# A minibinder against Cellvibrio methylamine utilization protein

The target is methylamine utilization protein from Cellvibrio: MKYFFWVSKVPLWCSFFLISMNVAAAQFTATLVDADGAPLADGVIALIPAQQPNYTDVPTALMDQRQNMFVPKVLAIRTNTQVRFPNGDDVRHHVYSFSPAKKFELRLYHGMTAEPVVFDKPGTVVLGCNIHDSMVAYIYVVDSEYFAVTDNTGKVSISAPAGSYQLQVYHPRLPGDYPASAVQLNESAAAQTIRLEKLNPPDNAAPADDYSNLF

The starting binder is: MSIEERVVAIFERATRAGNFTEVARAAFAAYGSPEDQARFERGRRNGSSSFVEDMVRRLAELIRRR

Backbone model:
Amino acid sequence: MKYFFWVSKVPLWCSFFLISMNVAAAQFTATLVDADGAPLADGVIALIPAQQPNYTDVPTALMDQRQNMFVPKVLAIRTNTQVRFPNGDDVRHHVYSFSPAKKFELRLYHGMTAEPVVFDKPGTVVLGCNIHDSMVAYIYVVDSEYFAVTDNTGKVSISAPAGSYQLQVYHPRLPGDYPASAVQLNESAAAQTIRLEKLNPPDNAAPADDYSNLF
Amino acid sequence: MSIEERVVAIFERATRAGNFTEVARAAFAAYGSPEDQARFERGRRNGSSSFVEDMVRRLAELIRRR
């Protein structure tokens, strides 16, 4: 009777360690809509894991310039992604950011900058062009691999290991941060409709401040 | 918040709004000389690798002298 407990404890513990942490992938589907229920493109949906993995890869991405526009309008990336800014236009562009997450400027002549820009802090980076004020884009930097940008249907599907996450939502028209919320993923797919109740106008027609007294 | 930090914050908002050039012109009209205004326009058209940094520094200097 006594050796039964000893044998049970050792095999059970070894079995527990040998049971791999193969967590099944789960699906998170989201639909992003405005206050009227209309779908929103260019929104970022991200699932932030409770425990950050030790990433060994260095991701890369492109923010292109075509037809006097940044392409894409919203680029979502993992923290420490290297981004290149090819210039697909016949004209030169100067790319800049004043955003706290990444302040930088690039002088672009023809084609491509020699070095990428590394985005090592999470947050929103607003890009501008010093010649074309209407040329605006956004880089959203997240501490996760699990993110997607909505298309014109407002929909995304994200595959991530089952577990607990913080949901982060970004849209360029949000006046402030969207409140984080908890999401539990299990083997049954999770789905949400996310409604953004207060949005800035979709263009540069927002009322201009009186800039003569801002300083 | 320092003068430099205030200038940066204002131009971050102006970038989002698509009003960067309008804000810069108004600032140099309010605080700068005709040469400051001309230098801004040349820098904007020609694009040096330090154009934004030079603009922020110069505006901070001009505001500080007031």

Every structure and binding outcome here comes from computation, not experiment.

## Helices 1 and 2

Does T15L, in the binder's first helix, damage binding?

Prediction: It does; modelled binding suffers. Threonine rests against target Y96 and V126. Leucine keeps Y96 but trades V126 for F98, while binder A17 and V56 pick up contacts elsewhere. The compact, branched threonine may simply fit this spot better. The starting design remains the baseline, the best design so far, against which each variant is judged.

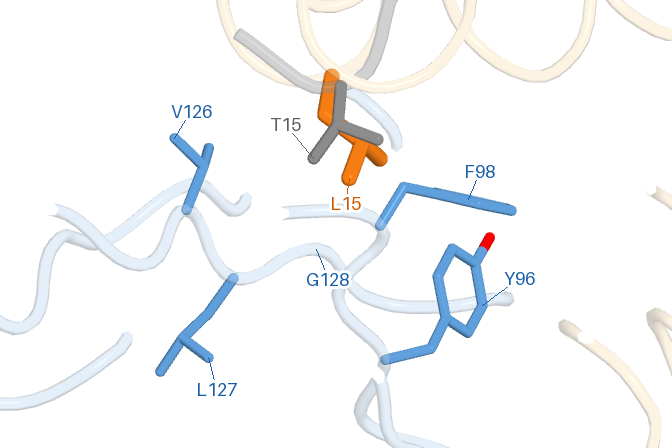
T15L with target Y96, F98 and V126, showing the old side chain in gray, the new in orange and target residues in blue. The close-ups each come from a single predicted structure, whose polar contacts are dashed; only those that persist from model to model count as bonds in the text.

Should we worry that A17R, also in helix 1, might wreck binding?

Prediction: No, it is expected to leave binding about the same. Alanine only grazes target N204, whereas arginine lies against A206 and forms a salt bridge with D209. The cost of desolvating and ordering a long, charged side chain may cancel that gain. The baseline keeps alanine.

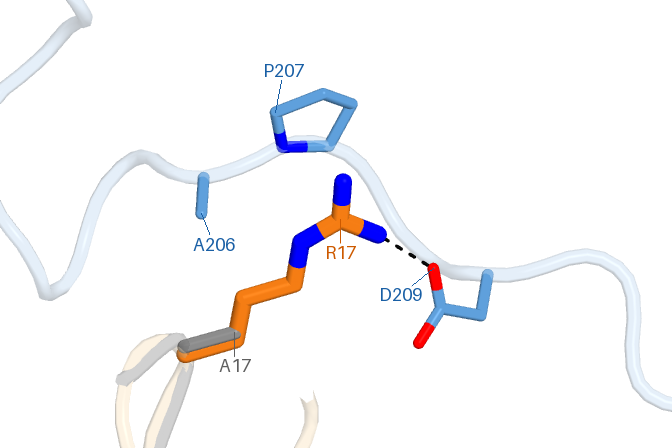
A17R with target A206, P207 and D209.

Is T21F, in helix 2, enhancing, neutral or detrimental for affinity?

Prediction: Detrimental to computed affinity. Threonine hydrogen-bonds to target D133 through both backbone and side chain. Phenylalanine has no hydroxyl to offer that carboxylate, a plausible cause, though its own position cannot be modelled reliably.

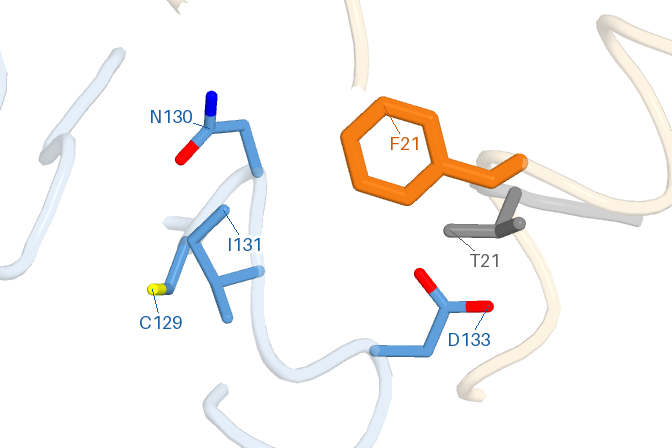
T21F with target N130, I131 and D133.

Does A27P, further along helix 2, harm binding?

Prediction: It does; predicted binding weakens. Proline meets target F215 more fully than alanine does, and binder R16 gains contacts. However, binder V7, V23 and E53 lose their links to target F215, Y211 and E105, respectively. Proline lacks the amide hydrogen a helix needs, so it may distort the scaffold.

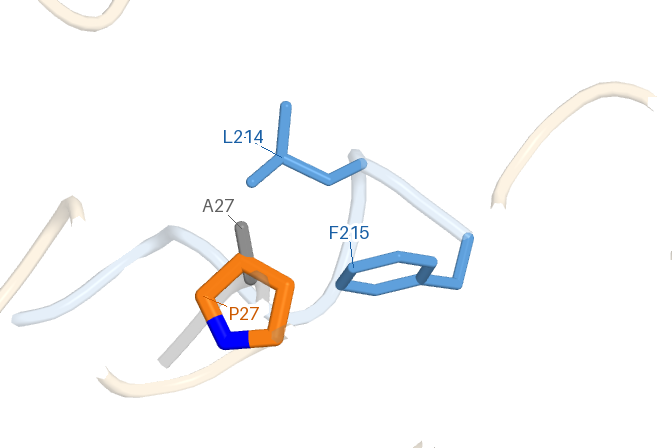
A27P with target L214 and F215.

Is there reason to fear that E12D, in helix 1, spoils binding?

Prediction: No, it is expected to enhance binding greatly. Both acids sit against target F98 and S99 and hydrogen-bond to S99, but aspartate adds a bond to that serine's backbone. Being one methylene shorter probably places the same charge more precisely. This variant becomes the baseline.

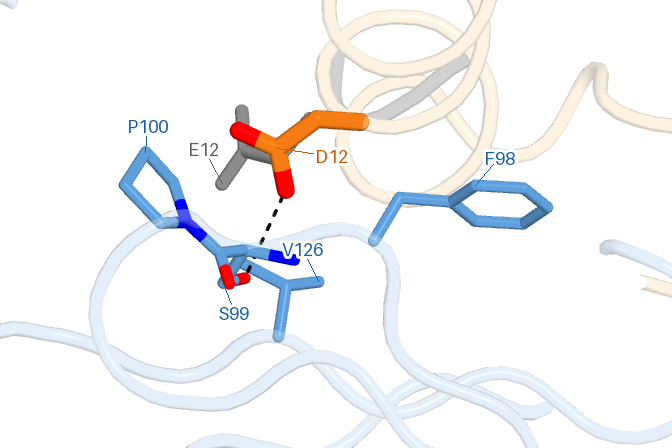
E12D with target F98, S99 and P100.

## Helices 3 and 4 and their connecting loop

How should we class F51Y, in helix 4: enhancing, neutral or detrimental?

Prediction: Detrimental to modelled binding. Tyrosine preserves the backbone hydrogen bond to target E105 and adds contact with H94. Elsewhere, binder R13 loses its salt bridge to target D209, and binder R45 its backbone hydrogen bond to target R92. Accommodating the hydroxyl may shift the binder, so phenylalanine stays.

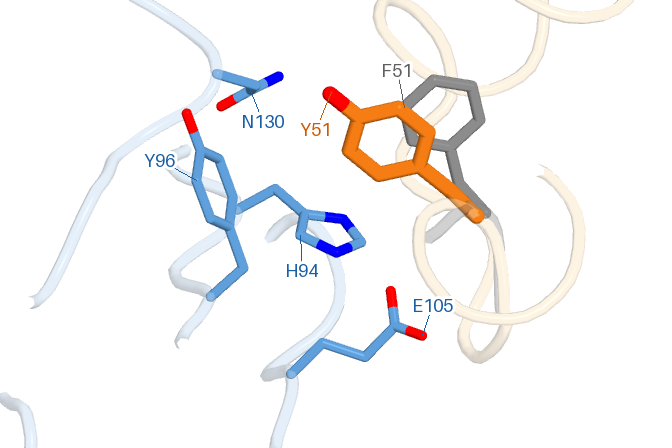
F51Y with target H94, Y96 and E105.

Does G47Q, in the binder's loop, impair binding?

Prediction: It does; computed binding declines. Glycine makes a backbone hydrogen bond with target R107. Glutamine instead bonds to target R92 and leans on N130, while binder R45 loses its own bond to R92. A flexible polar side chain seems not to repay what it displaces.

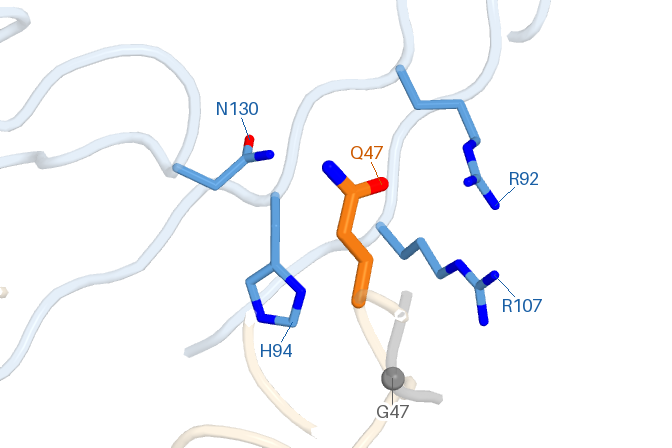
G47Q with target R92, R107 and N130.

Should R44E, in helix 3, make us nervous about binding?

Prediction: Yes, binding is predicted to worsen sharply. In this baseline arginine only brushes target N130, and glutamate finds no lasting partner, so direct contacts explain little. The charge reversal may act indirectly: binder R45 leaves target R92 and approaches the like-charged R107. Binder V8 and R13 also lose contacts, although R16 and V56 gain some.

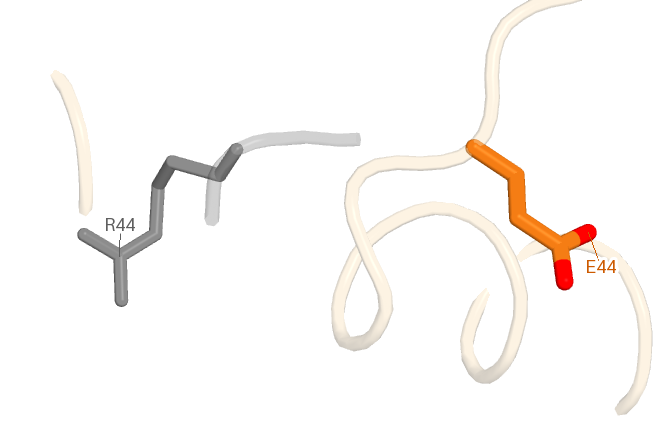
R44E, with the old binder laid onto the new pose and no target residue near enough to draw.

## Helix 1 beside target S99

Where does D12A fall: enhancing, neutral or detrimental?

Prediction: Detrimental to expected affinity. Alanine still touches target F98 but gives up the packing and hydrogen bonds with S99. Contacts elsewhere reshuffle, with new hydrogen bonds from binder T15 and R16 apparently failing to compensate. Together with E12D, this suggests that a well-placed carboxylate matters here, beyond small size alone. The baseline retains aspartate.

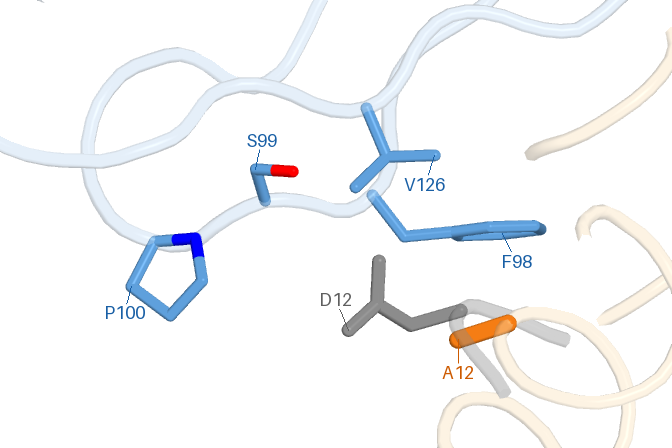
D12A with target F98, S99 and P100.

## The loop facing target H94 and R107

Does the loop substitution S49V damage binding?

Prediction: It does; modelled binding suffers badly. Serine lies against target R107, whereas valine merely skims E105. Binder V52 comes away from target Y96, and binder R45 and E53 lose backbone hydrogen bonds, though S50 gains one and V56 and L59 gain packing. A beta-branched side chain may force the loop and adjoining helix into a poorer arrangement.

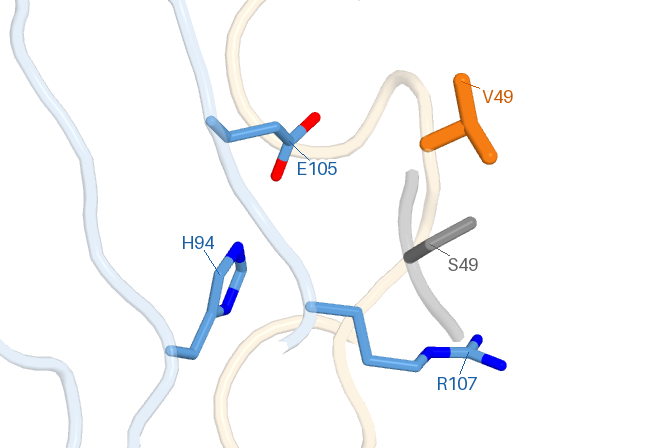
S49V with target H94, E105 and R107.

Ought we to worry about N46D, in the same loop?

Prediction: Yes, binding is expected to weaken. Asparagine lightly touches target R92 and R107, and aspartate just reaches L108. Neighbouring binder residues R45 and G47 lose their backbone hydrogen bonds to those arginines, which hints at a rearranged loop. Placing an acid near positive charges does not guarantee a salt bridge.

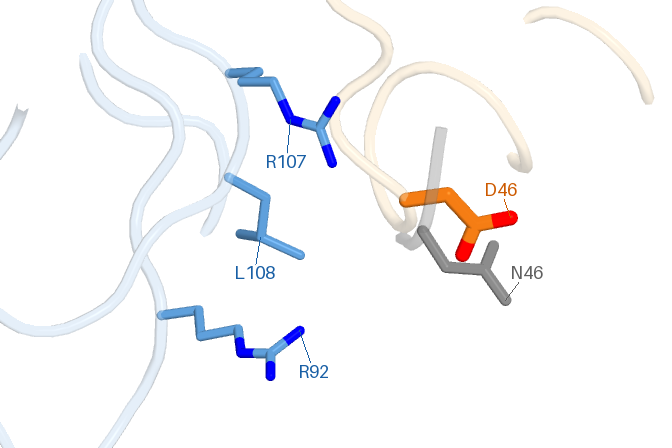
N46D with target R92, R107 and L108.

Would you call G47P enhancing, neutral or detrimental?

Prediction: Enhancing; computed affinity rises. Proline gives up glycine's backbone hydrogen bond to target R107 and settles against H94 and N130. Its ring probably supplies compact packing while stiffening the loop. The bond from binder R45 to target R92 disappears here too, so its loss alone is unlikely to explain the earlier setbacks. P47 joins D12 in the baseline.

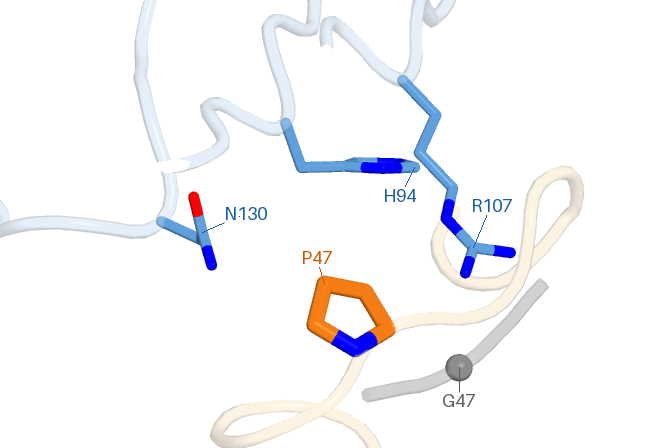
G47P with target H94, R107 and N130.

Does P47W, at that same position, hurt binding?

Prediction: It does; predicted binding drops. Tryptophan keeps the packing against target H94 and N130, reaches Y96, and adds backbone hydrogen bonds with H94 and R107. These richer contacts do not explain the result. Losing proline's rigidity might, since glycine and glutamine also rank below it.

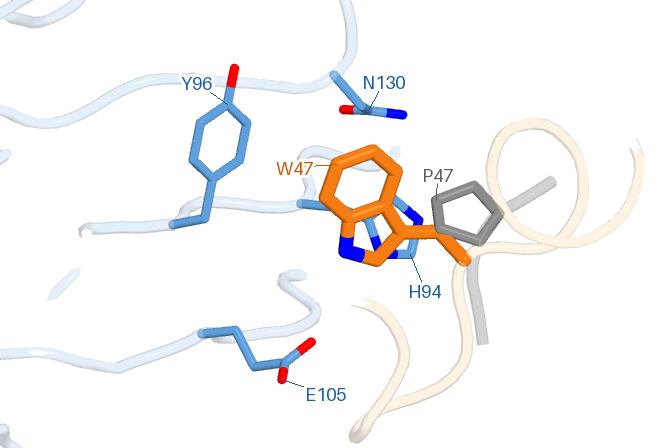
P47W with target H94, Y96 and N130.

Is S49G a cause for concern about binding?

Prediction: No, modelled binding seems largely unchanged. Glycine forgoes serine's contact with target R107 and only brushes H94 and E105. That contact looks dispensable, at least alongside binder P47, which suggests that valine's trouble here lies in its shape. The baseline keeps serine.

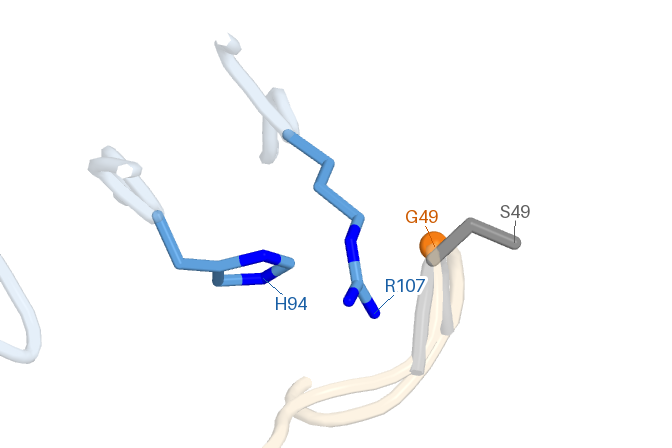
S49G with target H94 and R107.

## Helix 4 against target F98

Is the effect of V56F, in helix 4, enhancing, neutral or detrimental?

Prediction: Strongly detrimental to computed binding. Valine scarcely reaches target F98, while phenylalanine presses against it. Meanwhile binder V8 loses contact with F98, and binder D12 loses its hydrogen bonds to target S99. The large ring probably crowds helix 1 out of a more valuable interaction.

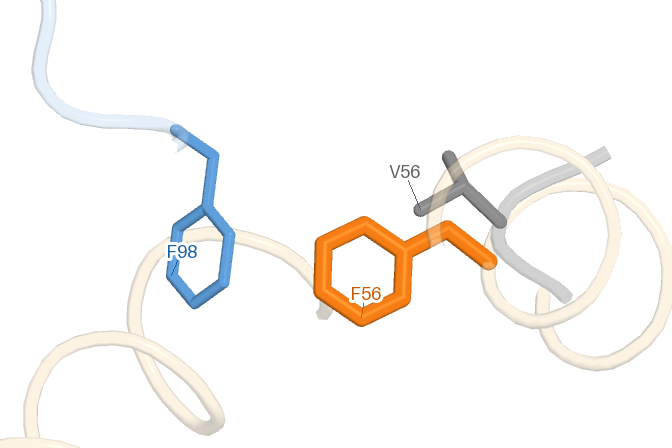
V56F with target F98.

Does V52K, in the same helix, undermine binding?

Prediction: It does; expected binding falls steeply. Lysine retains valine's packing against target Y96, F98 and E105 and the backbone hydrogen bond to E105, without forming a salt bridge. Binder M55 loses contact with F98, a small change for so large a drop. Partly burying a charge beside aromatic rings may be the greater cost. Valine stays.

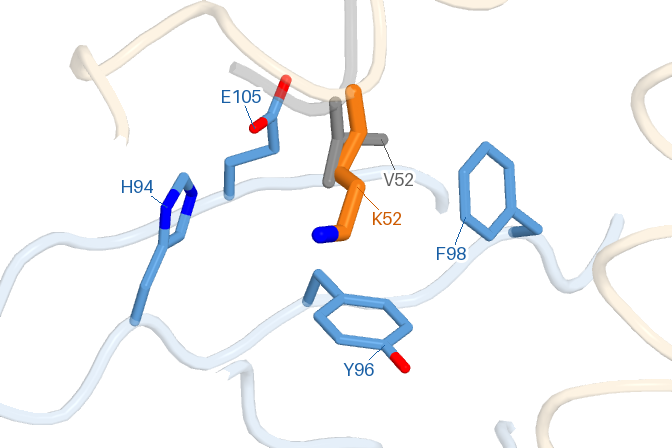
V52K with target Y96, F98 and E105.

## The whole interface

The best design of the series carries E12D and G47P. Its predicted binding is far better than that of the start, and its interface is modelled with confidence.

Its sequence is: MSIEERVVAIFDRATRAGNFTEVARAAFAAYGSPEDQARFERGRRNPSSSFVEDMVRRLAELIRRR

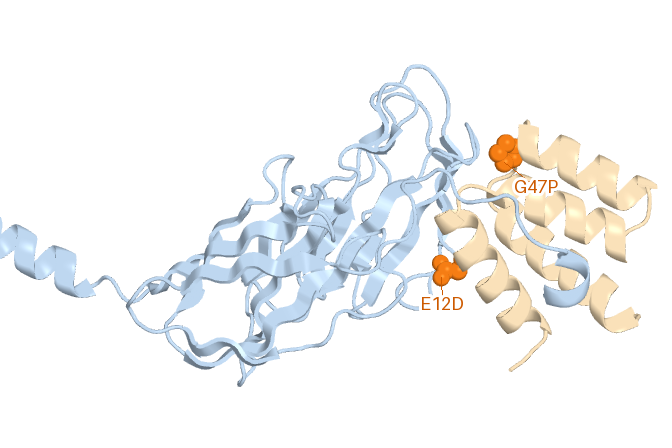
The final complex, with the target in pale blue, the binder in pale orange and the E12D and G47P side chains as orange spheres.

What, then, does this target want? The predictions favor a hydrophobic surface around target Y96 and F98, supplied by binder V8, F11, F20, V52 and M55, with the compact T15 alongside. A second patch, including binder V7, I10, V23, Y31 and I63, covers target Y211, L214 and F215. Most of these positions are not varied here, so their roles rest on modelled contacts alone.

Around that surface, the predictions favor short, well-placed polar groups: aspartate at binder position 12 for target S99, and threonine at 21 for target D133. Binder residues 51 to 53 hold target E105 through backbone hydrogen bonds. The loop does best with proline at 47, against target H94 and N130, and a small residue, serine or glycine, at 49.

In the binder, the predictions argue against a positive charge at 52, acids at 44 and 46, proline within helix 2 at 27, and the larger side chains tried at 15, 21, 47, 49, 51 and 56. Several of those substitutions add contacts and still rank lower, so a side chain is best judged by what it preserves across the interface as well as by what it touches.